The starting design is an 83-residue minibinder modelled against a polyketide cyclase from Actinomycetes, possibly a single domain of that protein.

Target sequence: MIRDRRPARSYAFESVWSIDAPVERCWEFLAAPGQQWHDWWPHLHAIRIWRTDGVAGSRARCLWKTPLGVLLRTQLCVVDVEPLRRVEMSVDGDLDGTGTVRFAGAGERTTRIEVTWRVVTKPWWMNVTAPALAPIFAWSHHRAMRGGEKGLNAILDAAR

Starting binder sequence: GPETLEEFLAEADAEDEDFDNDEDFERFFDNYDSDDLEEAALYLKKILFVMLYLYKNDPDFPGSEAAFEAVYDVYEAVRRELQ

Predicted complex (target, then binder):
């Protein structure tokens, strides 16, 4: 009875970051081999990256520590890249779906970064509690995204 | 066990995975089980304490007594299953 599966709950999240740096700086920093994502993104507890020679098939394993104290395991695979414009990823693990990051200049010194997640949750406890917790999960996601926006701005500002 | 929310959060943080090498990190990912009741109990308990803290201390937190009670009921059901 407790283990009866409920339908997986789907979430569609969009976040917009305003980064006080030109697109080329944002892209170069984020794409740099060896930069440590968890140094600037407070909710990214740990990450390991495996780069291919080509664009497709590069993957990462991310361990997120959410604002709710939950550890989420995600594996990302880069499925498409348009340099300076867009990265598309498949997501699997605790979340299944897609992630997309889009870059657009918002003037000579500012970049708009759009982060889109379209995912379903796999842990049964998340799906069982979703009627009560979905707004809290959404709040948690957006708080983590604000942390990324602030962290990226801070680390790029320190590097000027 | 812990006697305060602050002590609980400190113990929970201290119990977070600490990876000395890539093999241990990979093993943690490879042990994934979406139906793990022990993991469910751990995270449901963390959520209950964090919700109490945020409800009192974060005006933007969308929690409610009804949400807390719903999570508590699921947590108690998981605990009984594990006994």
């Amino acid at each position: 009875m407790i283990r009866d599966r409920r339908p997986a709950r789907s979430y569609a999240f969009e976040s917009v970051w305003s980064i006080d740096a030109p697109v080329e700086r944002c892209w170069e920093f984020l794409a740099a081999p060896g930069q440590q994502w968890h140094d600037w993104w407070p909710h990214l507890h740990a990450i390991r990256i495996w780069r291919t020679d080509g664009v497709a098939g590069s993957r990462a394993r991310c361990l997120w520590k959410t604002p709710l104290g939950v550890l989420l395991r995600t594996q990302l695979c880069v499925v498409d890249v348009e340099p300076l414009r867009r990265v598309e990823m498949s997501v699997d693990g605790d979340l299944d779906g897609t992630g997309t990051v889009r870059f657009a200049g918002a003037g000579e010194r500012t970049t708009r970064i759009e982060v889109t997640w379209r995912v379903v949750t796999k842990p049964w406890w998340m799906n069982v509690t979703a009627p009560a917790l979905a707004p809290i999960f959404a709040w948690s996601h957006h708080r983590a995204m604000r942390g990324g926006e602030k962290g990226l701005n801070a680390i790029l500002d320190a590097a000027r | 066990g812990p006697e305060t929310l602050e002590e609980f959060l400190a113990e929970a943080d201290a119990e977070d995975e600490d990876f000395d090498n890539d093999e241990d990190f990979e093993r943690f990912f490879d042990n994934y089980d979406s139906d793990d009741l022990e993991e469910a109990a751990l995270y449901l308990k963390k959520i209950l304490f964090v919700m109490l803290y945020l409800y009192k201390n974060d005006p933007d937190f969308p929690g409610s007594e009804a949400a807390f009670e719903a999570v508590y009921d699921v947590y108690e059901a998981v605990r009984r299953e594990l006994q």

The structures are computed, and every effect on binding described here comes from a calculation rather than an experiment.

The binder's second helix lies across the target's strands, setting Phe25, Phe28 and Phe29 against a surface that includes target Arg61, Leu63 and Arg73. Nearby acidic side chains pair with target Arg48, Arg61 and Lys65. The third and fourth helices and the loop between them cover a largely hydrophobic stretch from target Trp124 to Trp139. This design is the current lead at the outset, and each candidate is built on the current lead and compared with it.

What happens with glutamate in place of the binder's Asp35 and asparagine in place of its Leu44?

Result: The pair is predicted to be tolerated, and the current lead stays. Position 35 loses its salt bridge to target Arg5, and Asn44 only grazes target Trp125, where leucine rested. Binder Glu39 now meets that tryptophan, which may partly compensate.

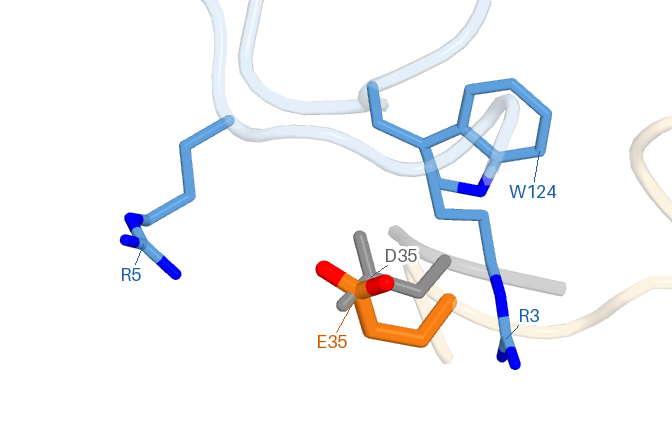
Glutamate in place of Asp35, with the old side chain gray, the new one orange, and target Arg3, Arg5 and Trp124 blue. The close-ups each come from a single predicted structure, whose polar contacts are dashed; the text goes by what most predictions agree on, which may be fewer bonds.

How does the binder fare with alanine in place of Phe19 and serine in place of Asp60?

Result: Predicted binding is about the same, so neither change is kept. Alanine cannot reach target Leu63 as the ring did, while Ser60 maintains a hydrogen bond to target Trp139. The Phe19 ring appears dispensable in this setting.

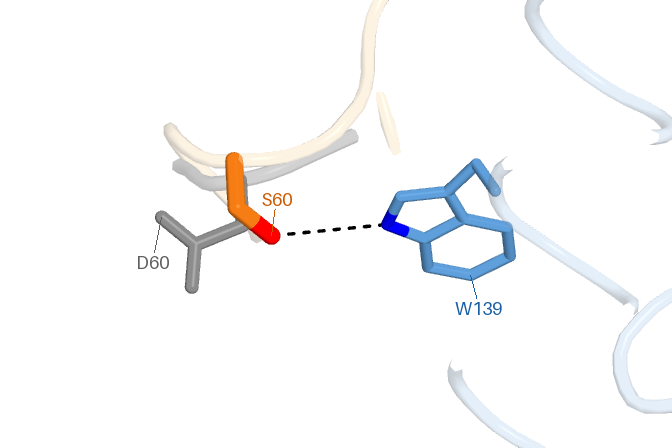
Serine in place of Asp60, beside target Trp139.

What about leucine in place of Asp35 and isoleucine in place of Tyr43?

Result: This candidate ranks level with the current lead and is set aside. Leu35 trades the salt bridge with target Arg5 for contact with target Trp125 and a backbone hydrogen bond to target Trp124. Ile43 still touches target Trp125 but loses target Val70 and Leu71, so gains and losses may cancel.

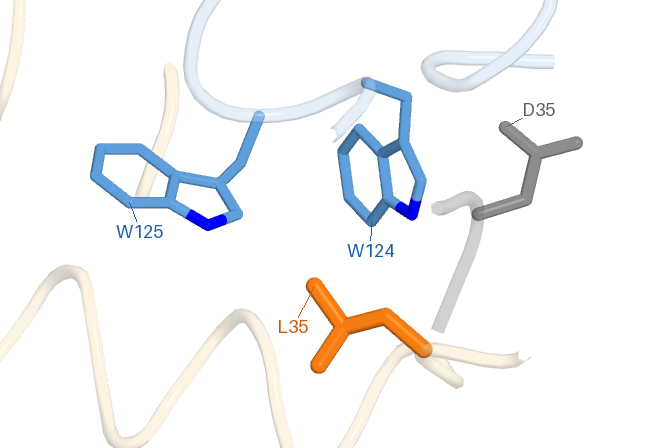
Leucine in place of Asp35 near target Trp124 and Trp125, with the old binder laid onto the new pose.

What follows from isoleucine in place of Ala12 and methionine in place of Leu54?

Result: Predicted binding is stronger, and this candidate becomes the current lead. The changed positions explain little, since residue 12 has no lasting target contact in either form and Met54 lies against target Trp139 as leucine did. Elsewhere, binder Leu5 gains contact with target Pro67, Trp139 and Arg143, while binder Asp58 loses its salt bridge. Closer engagement of the first helix may be the reason, but neither change can be credited alone.

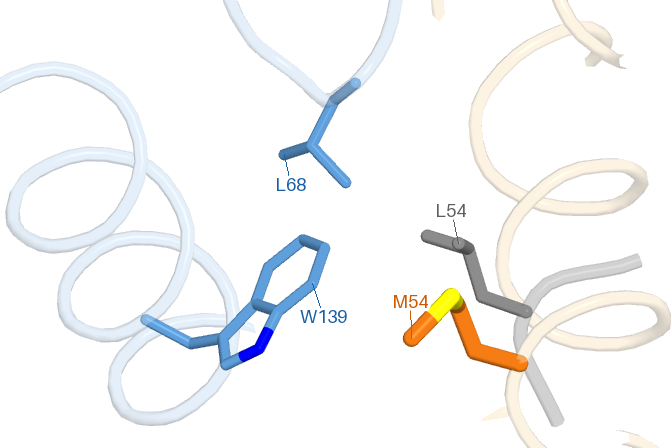
Methionine in place of Leu54, with target Leu68 and Trp139.

How do histidine in place of Phe29 and tyrosine in place of Phe61 compare?

Result: The calculation disfavors them, and both are dropped. His29 forms hydrogen bonds to the backbone of target Cys62 and Thr74 but gives up target Leu63. Tyr61 keeps the contacts with target Ile136 and Trp139. A smaller, more polar ring at 29 may cover the strands less well, though the tyrosine could also contribute.

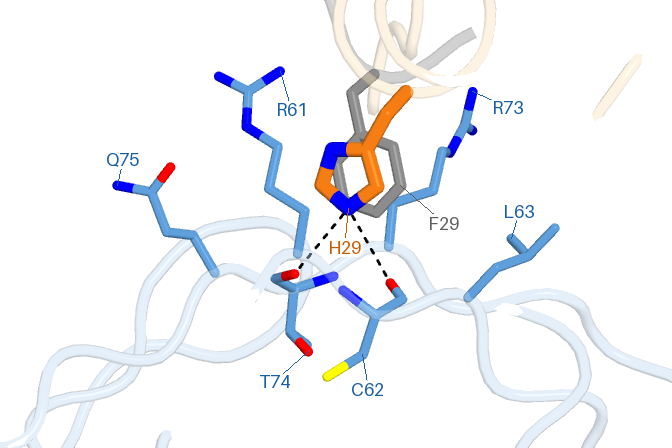
Histidine in place of Phe29, among target Arg61, Cys62, Leu63, Arg73 and Thr74.

What is the effect of lysine in place of Glu6 and alanine in place of Val74?

Result: The computed effect is neutral, leaving the current lead as it is. Reversing the charge at 6 removes a salt bridge to target Arg143. Valine rested on target Val128 and Thr129, whereas alanine only brushes the latter. The contacts do not explain why these losses cost so little.

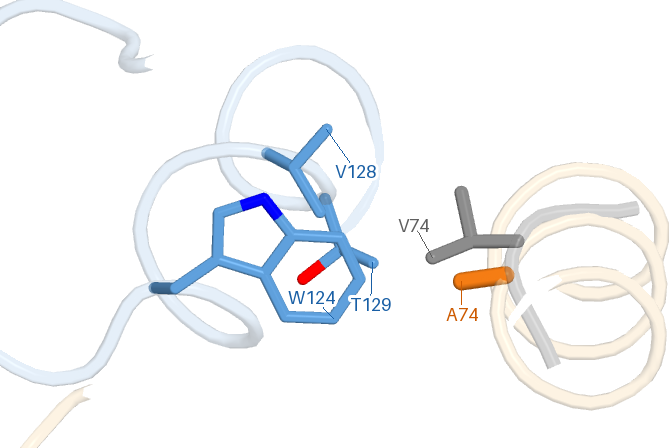
Alanine in place of Val74, near target Trp124, Val128 and Thr129.

What if the binder has leucine in place of Phe28 and tryptophan in place of Phe29?

Result: The ranking hardly moves, and the candidate is not adopted. Leu28 retains target Leu63 but loses target Leu71 and Arg73. Trp29 reaches target Gln75 while leaving target Cys62 and Leu63. The larger ring may offset its smaller neighbor.

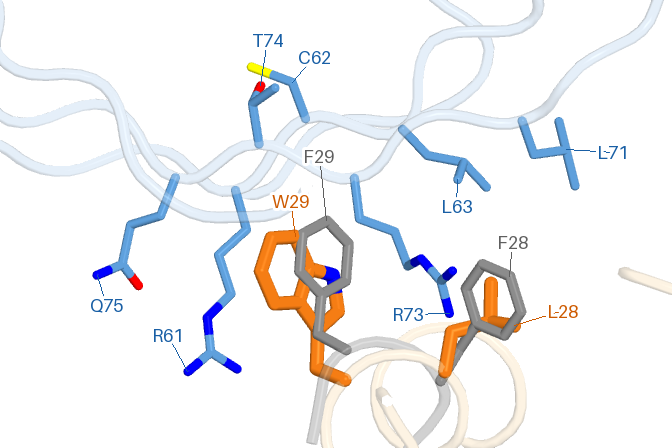
Leucine in place of Phe28 and tryptophan in place of Phe29, with target Leu63, Leu71, Arg73 and Gln75.

And tryptophan in place of Phe29 together with isoleucine in place of Ser34?

Result: This combination is predicted to be advantageous and becomes the current lead. With Phe28 still beside it, Trp29 keeps all the old ring's partners and adds a backbone hydrogen bond to target Arg73. Serine made a backbone hydrogen bond with target Trp124; Ile34 instead bonds to target Trp125 and nestles against it and target Pro123. Added nonpolar coverage plausibly helps, although neither change is tested alone.

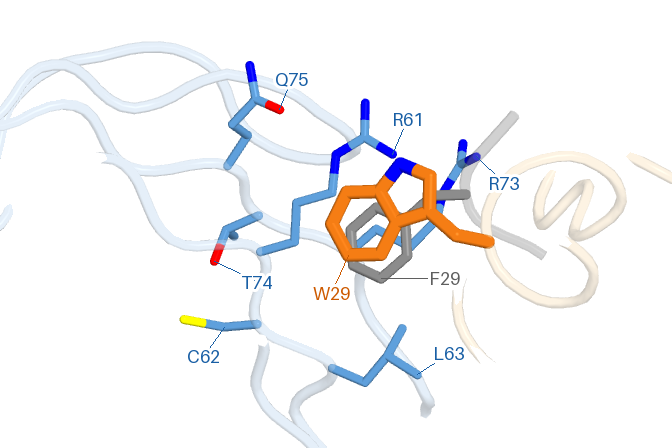
Tryptophan in place of Phe29, among target Arg61, Cys62, Leu63, Arg73 and Thr74.

What comes of isoleucine in place of Val71 and phenylalanine in place of Val74?

Result: Predicted binding is essentially unchanged, so both valines stay. Ile71 adds target Thr129 and Ala132 to its contact with target Leu133. Phe74 reaches target Trp124, but binder Val78 loses it, suggesting that the extra bulk partly redistributes contact.

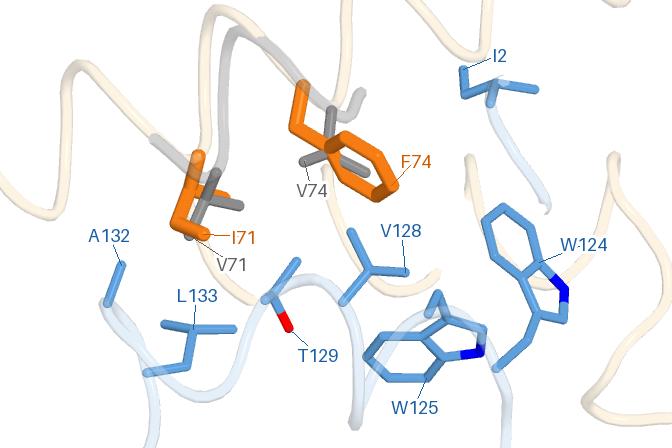
Isoleucine in place of Val71 and phenylalanine in place of Val74, with target Trp124, Thr129, Ala132 and Leu133.

How does the design respond to asparagine in place of Leu9 and valine in place of Glu81?

Result: It ranks lower, and the changes are discarded. Leu9 lay along the target loop of Pro67, Leu68 and Gly69, whereas asparagine makes no stable contact. Position 81 had only a glancing touch on target Met1 and Ile2 to lose, so the missing hydrophobic leucine is the likelier cause.

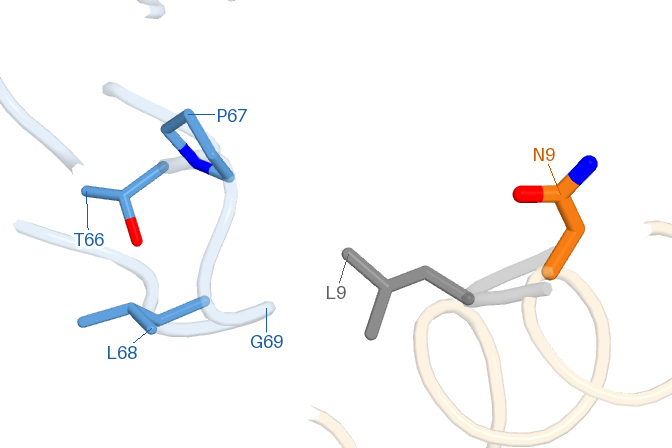
Asparagine in place of Leu9, beside target Pro67, Leu68 and Gly69.

What about phenylalanine in place of Asp35 and leucine in place of Met54?

Result: The pair is computed to be unfavorable and is not kept. Phe35 leans on target Arg5 and Trp124 but lacks the hydrogen bonds aspartate made with target Arg3 and Trp124. Leu54 still meets target Trp139, though binder Leu5 no longer does. Either loss could matter.

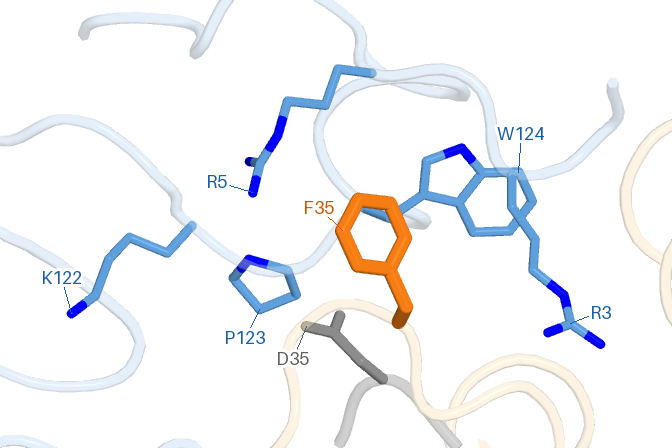
Phenylalanine in place of Asp35, near target Arg3, Arg5 and Trp124.

What happens with aspartate in place of Ala40 and phenylalanine in place of Glu81?

Result: Predicted binding is far weaker, and the current lead stands. No reliable bound arrangement emerges, so the new contacts are unknown. Ala40 sat against target Trp124 and Trp125, where a larger, charged group would probably be crowded and deprived of water. That seems a likelier cause than the peripheral change at 81, but the two are not separated.

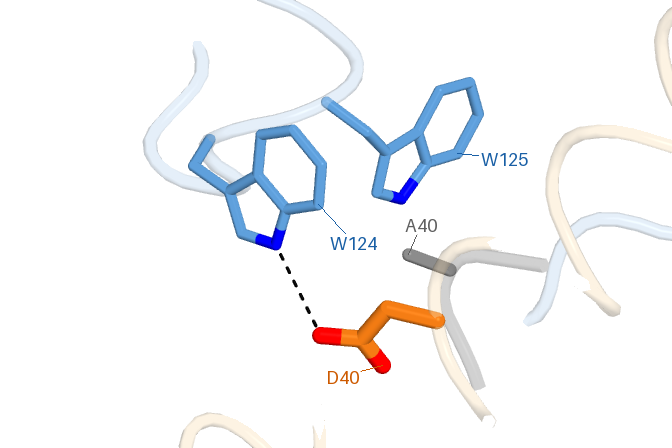
Aspartate in place of Ala40, with target Trp124 and Trp125.

Where does a candidate with asparagine in place of Asp35 and aspartate in place of Pro62 rank?

Result: It ranks about even and is not carried forward. Asn35 preserves the hydrogen bonds to target Trp124, while Asp62 gives up proline's contacts with target Pro135, Ile136 and Trp139. Binder Leu9 takes over from Leu5 against target Trp139 and Arg143, suggesting that this edge can rearrange.

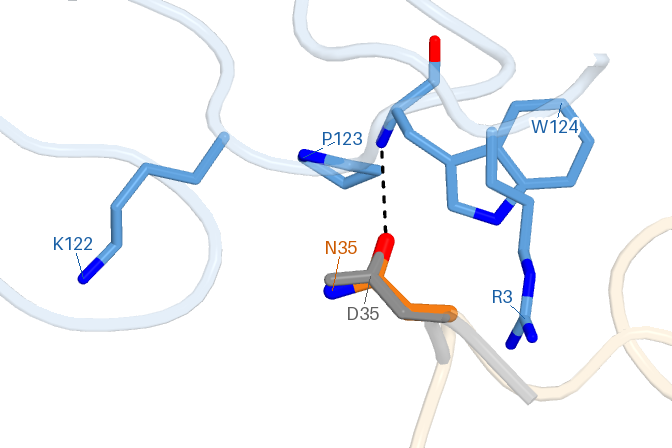
Asparagine in place of Asp35, near target Arg3, Lys122, Pro123 and Trp124.

What do aspartate in place of Glu26 and histidine in place of Tyr43 do?

Result: They are predicted to be tolerated, without displacing the current lead. The shorter acid keeps the salt bridge to target Arg61 and adds one to target Arg48. His43 stays against target Val70 and Trp125 and bonds to the backbone of target Leu71. Binder Lys46 loses its hydrogen bond to target Gly69, perhaps offsetting these gains.

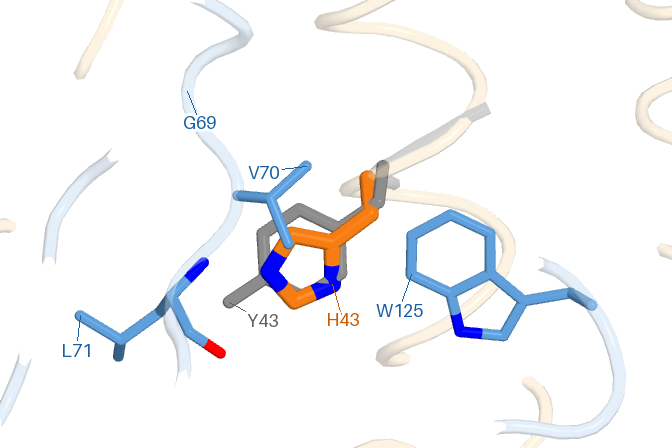
Histidine in place of Tyr43, with target Gly69, Val70, Leu71 and Trp125.

How does the binder fare with glycine in place of Tyr32 and threonine in place of Ala40?

Result: The changes are predicted to be damaging and are left behind. Tyr32 both touched and hydrogen-bonded to target Leu71 and Arg73, whereas glycine scarcely reaches the arginine and may loosen the binder's loop. Thr40 keeps target Trp125 but loses target Trp124, so both positions may share the cost.

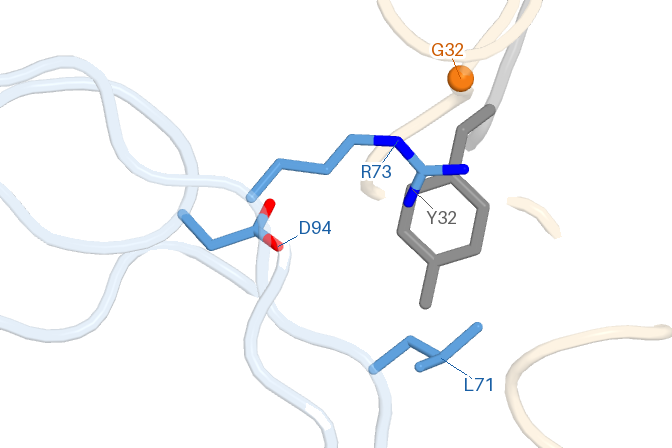
Glycine in place of Tyr32, near target Leu71, Arg73 and Asp94.

What is the effect of tyrosine in place of Ile47 and isoleucine in place of Val74?

Result: This candidate is disfavored by the calculation and is dropped. Tyr47 keeps target Leu68 and Trp125 and adds target Val70, Leu133 and Phe137, while Ile74 loses target Ile2. Farther off, binder Phe25 and Phe28 each lose a strand contact. The bulky tyrosine may shift the binder, gaining locally at the expense of the wider fit.

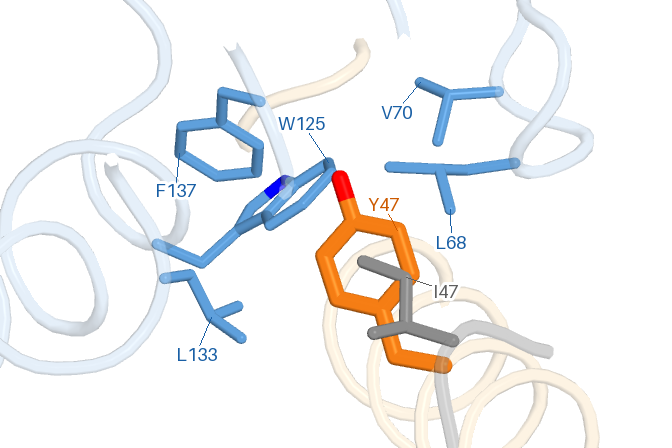
Tyrosine in place of Ile47, among target Leu68, Val70, Trp125, Leu133 and Phe137.

What follows from glutamate in place of Asp22 and asparagine in place of Asp35?

Result: The calculation finds little difference, and the current lead remains. Glu22 preserves the salt bridge to target Arg48, and Asn35 again keeps the hydrogen bonds to target Trp124. A negative charge at 35 therefore seems unnecessary.

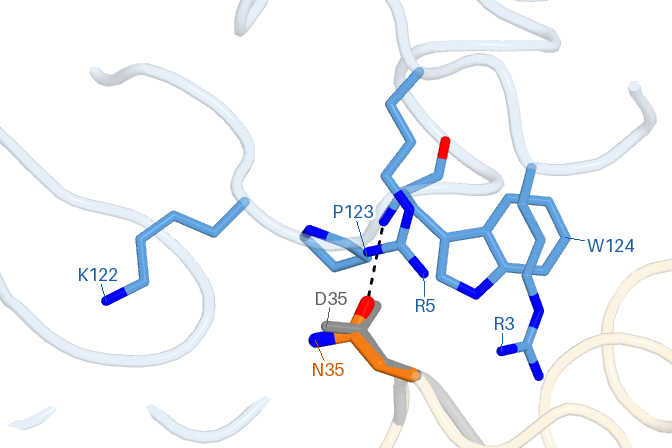
Asparagine in place of Asp35, with target Arg3, Arg5 and Trp124.

The best design overall carries isoleucine in place of Ala12, tryptophan in place of Phe29, isoleucine in place of Ser34 and methionine in place of Leu54. It ranks higher than the start, and its interface is predicted with confidence.

Final binder sequence: GPETLEEFLAEIDAEDEDFDNDEDFERFWDNYDIDDLEEAALYLKKILFVMLYMYKNDPDFPGSEAAFEAVYDVYEAVRRELQ

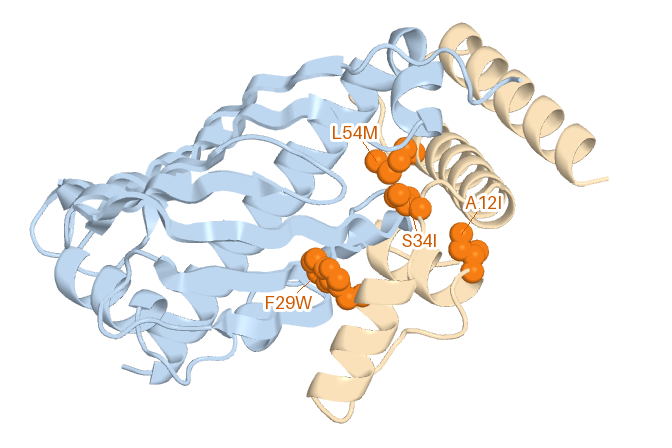
The whole final complex, with the target pale blue, the binder pale orange and the side chains that differ from the start as orange spheres.

Against this target, the predictions favor aromatic coverage of the strands by binder Phe25, Phe28, Trp29 and Tyr32, bordered by acids at 22 and 26, where either length serves. Around target Trp124 and Trp125, they favor nonpolar Ile34 and Ile47 with a small alanine at 40. Binder Leu5, Leu9 and Met54 extend hydrophobic contact over target Pro67 and Trp139. Binder positions 19, 43, 62 and 71 appear more forgiving.

Because the changes came in pairs, the cautions are inferences. The predictions argue most strongly against a charge at binder position 40, and also against a polar residue at 9, histidine at 29, glycine at 32 and large rings at 35 or 47.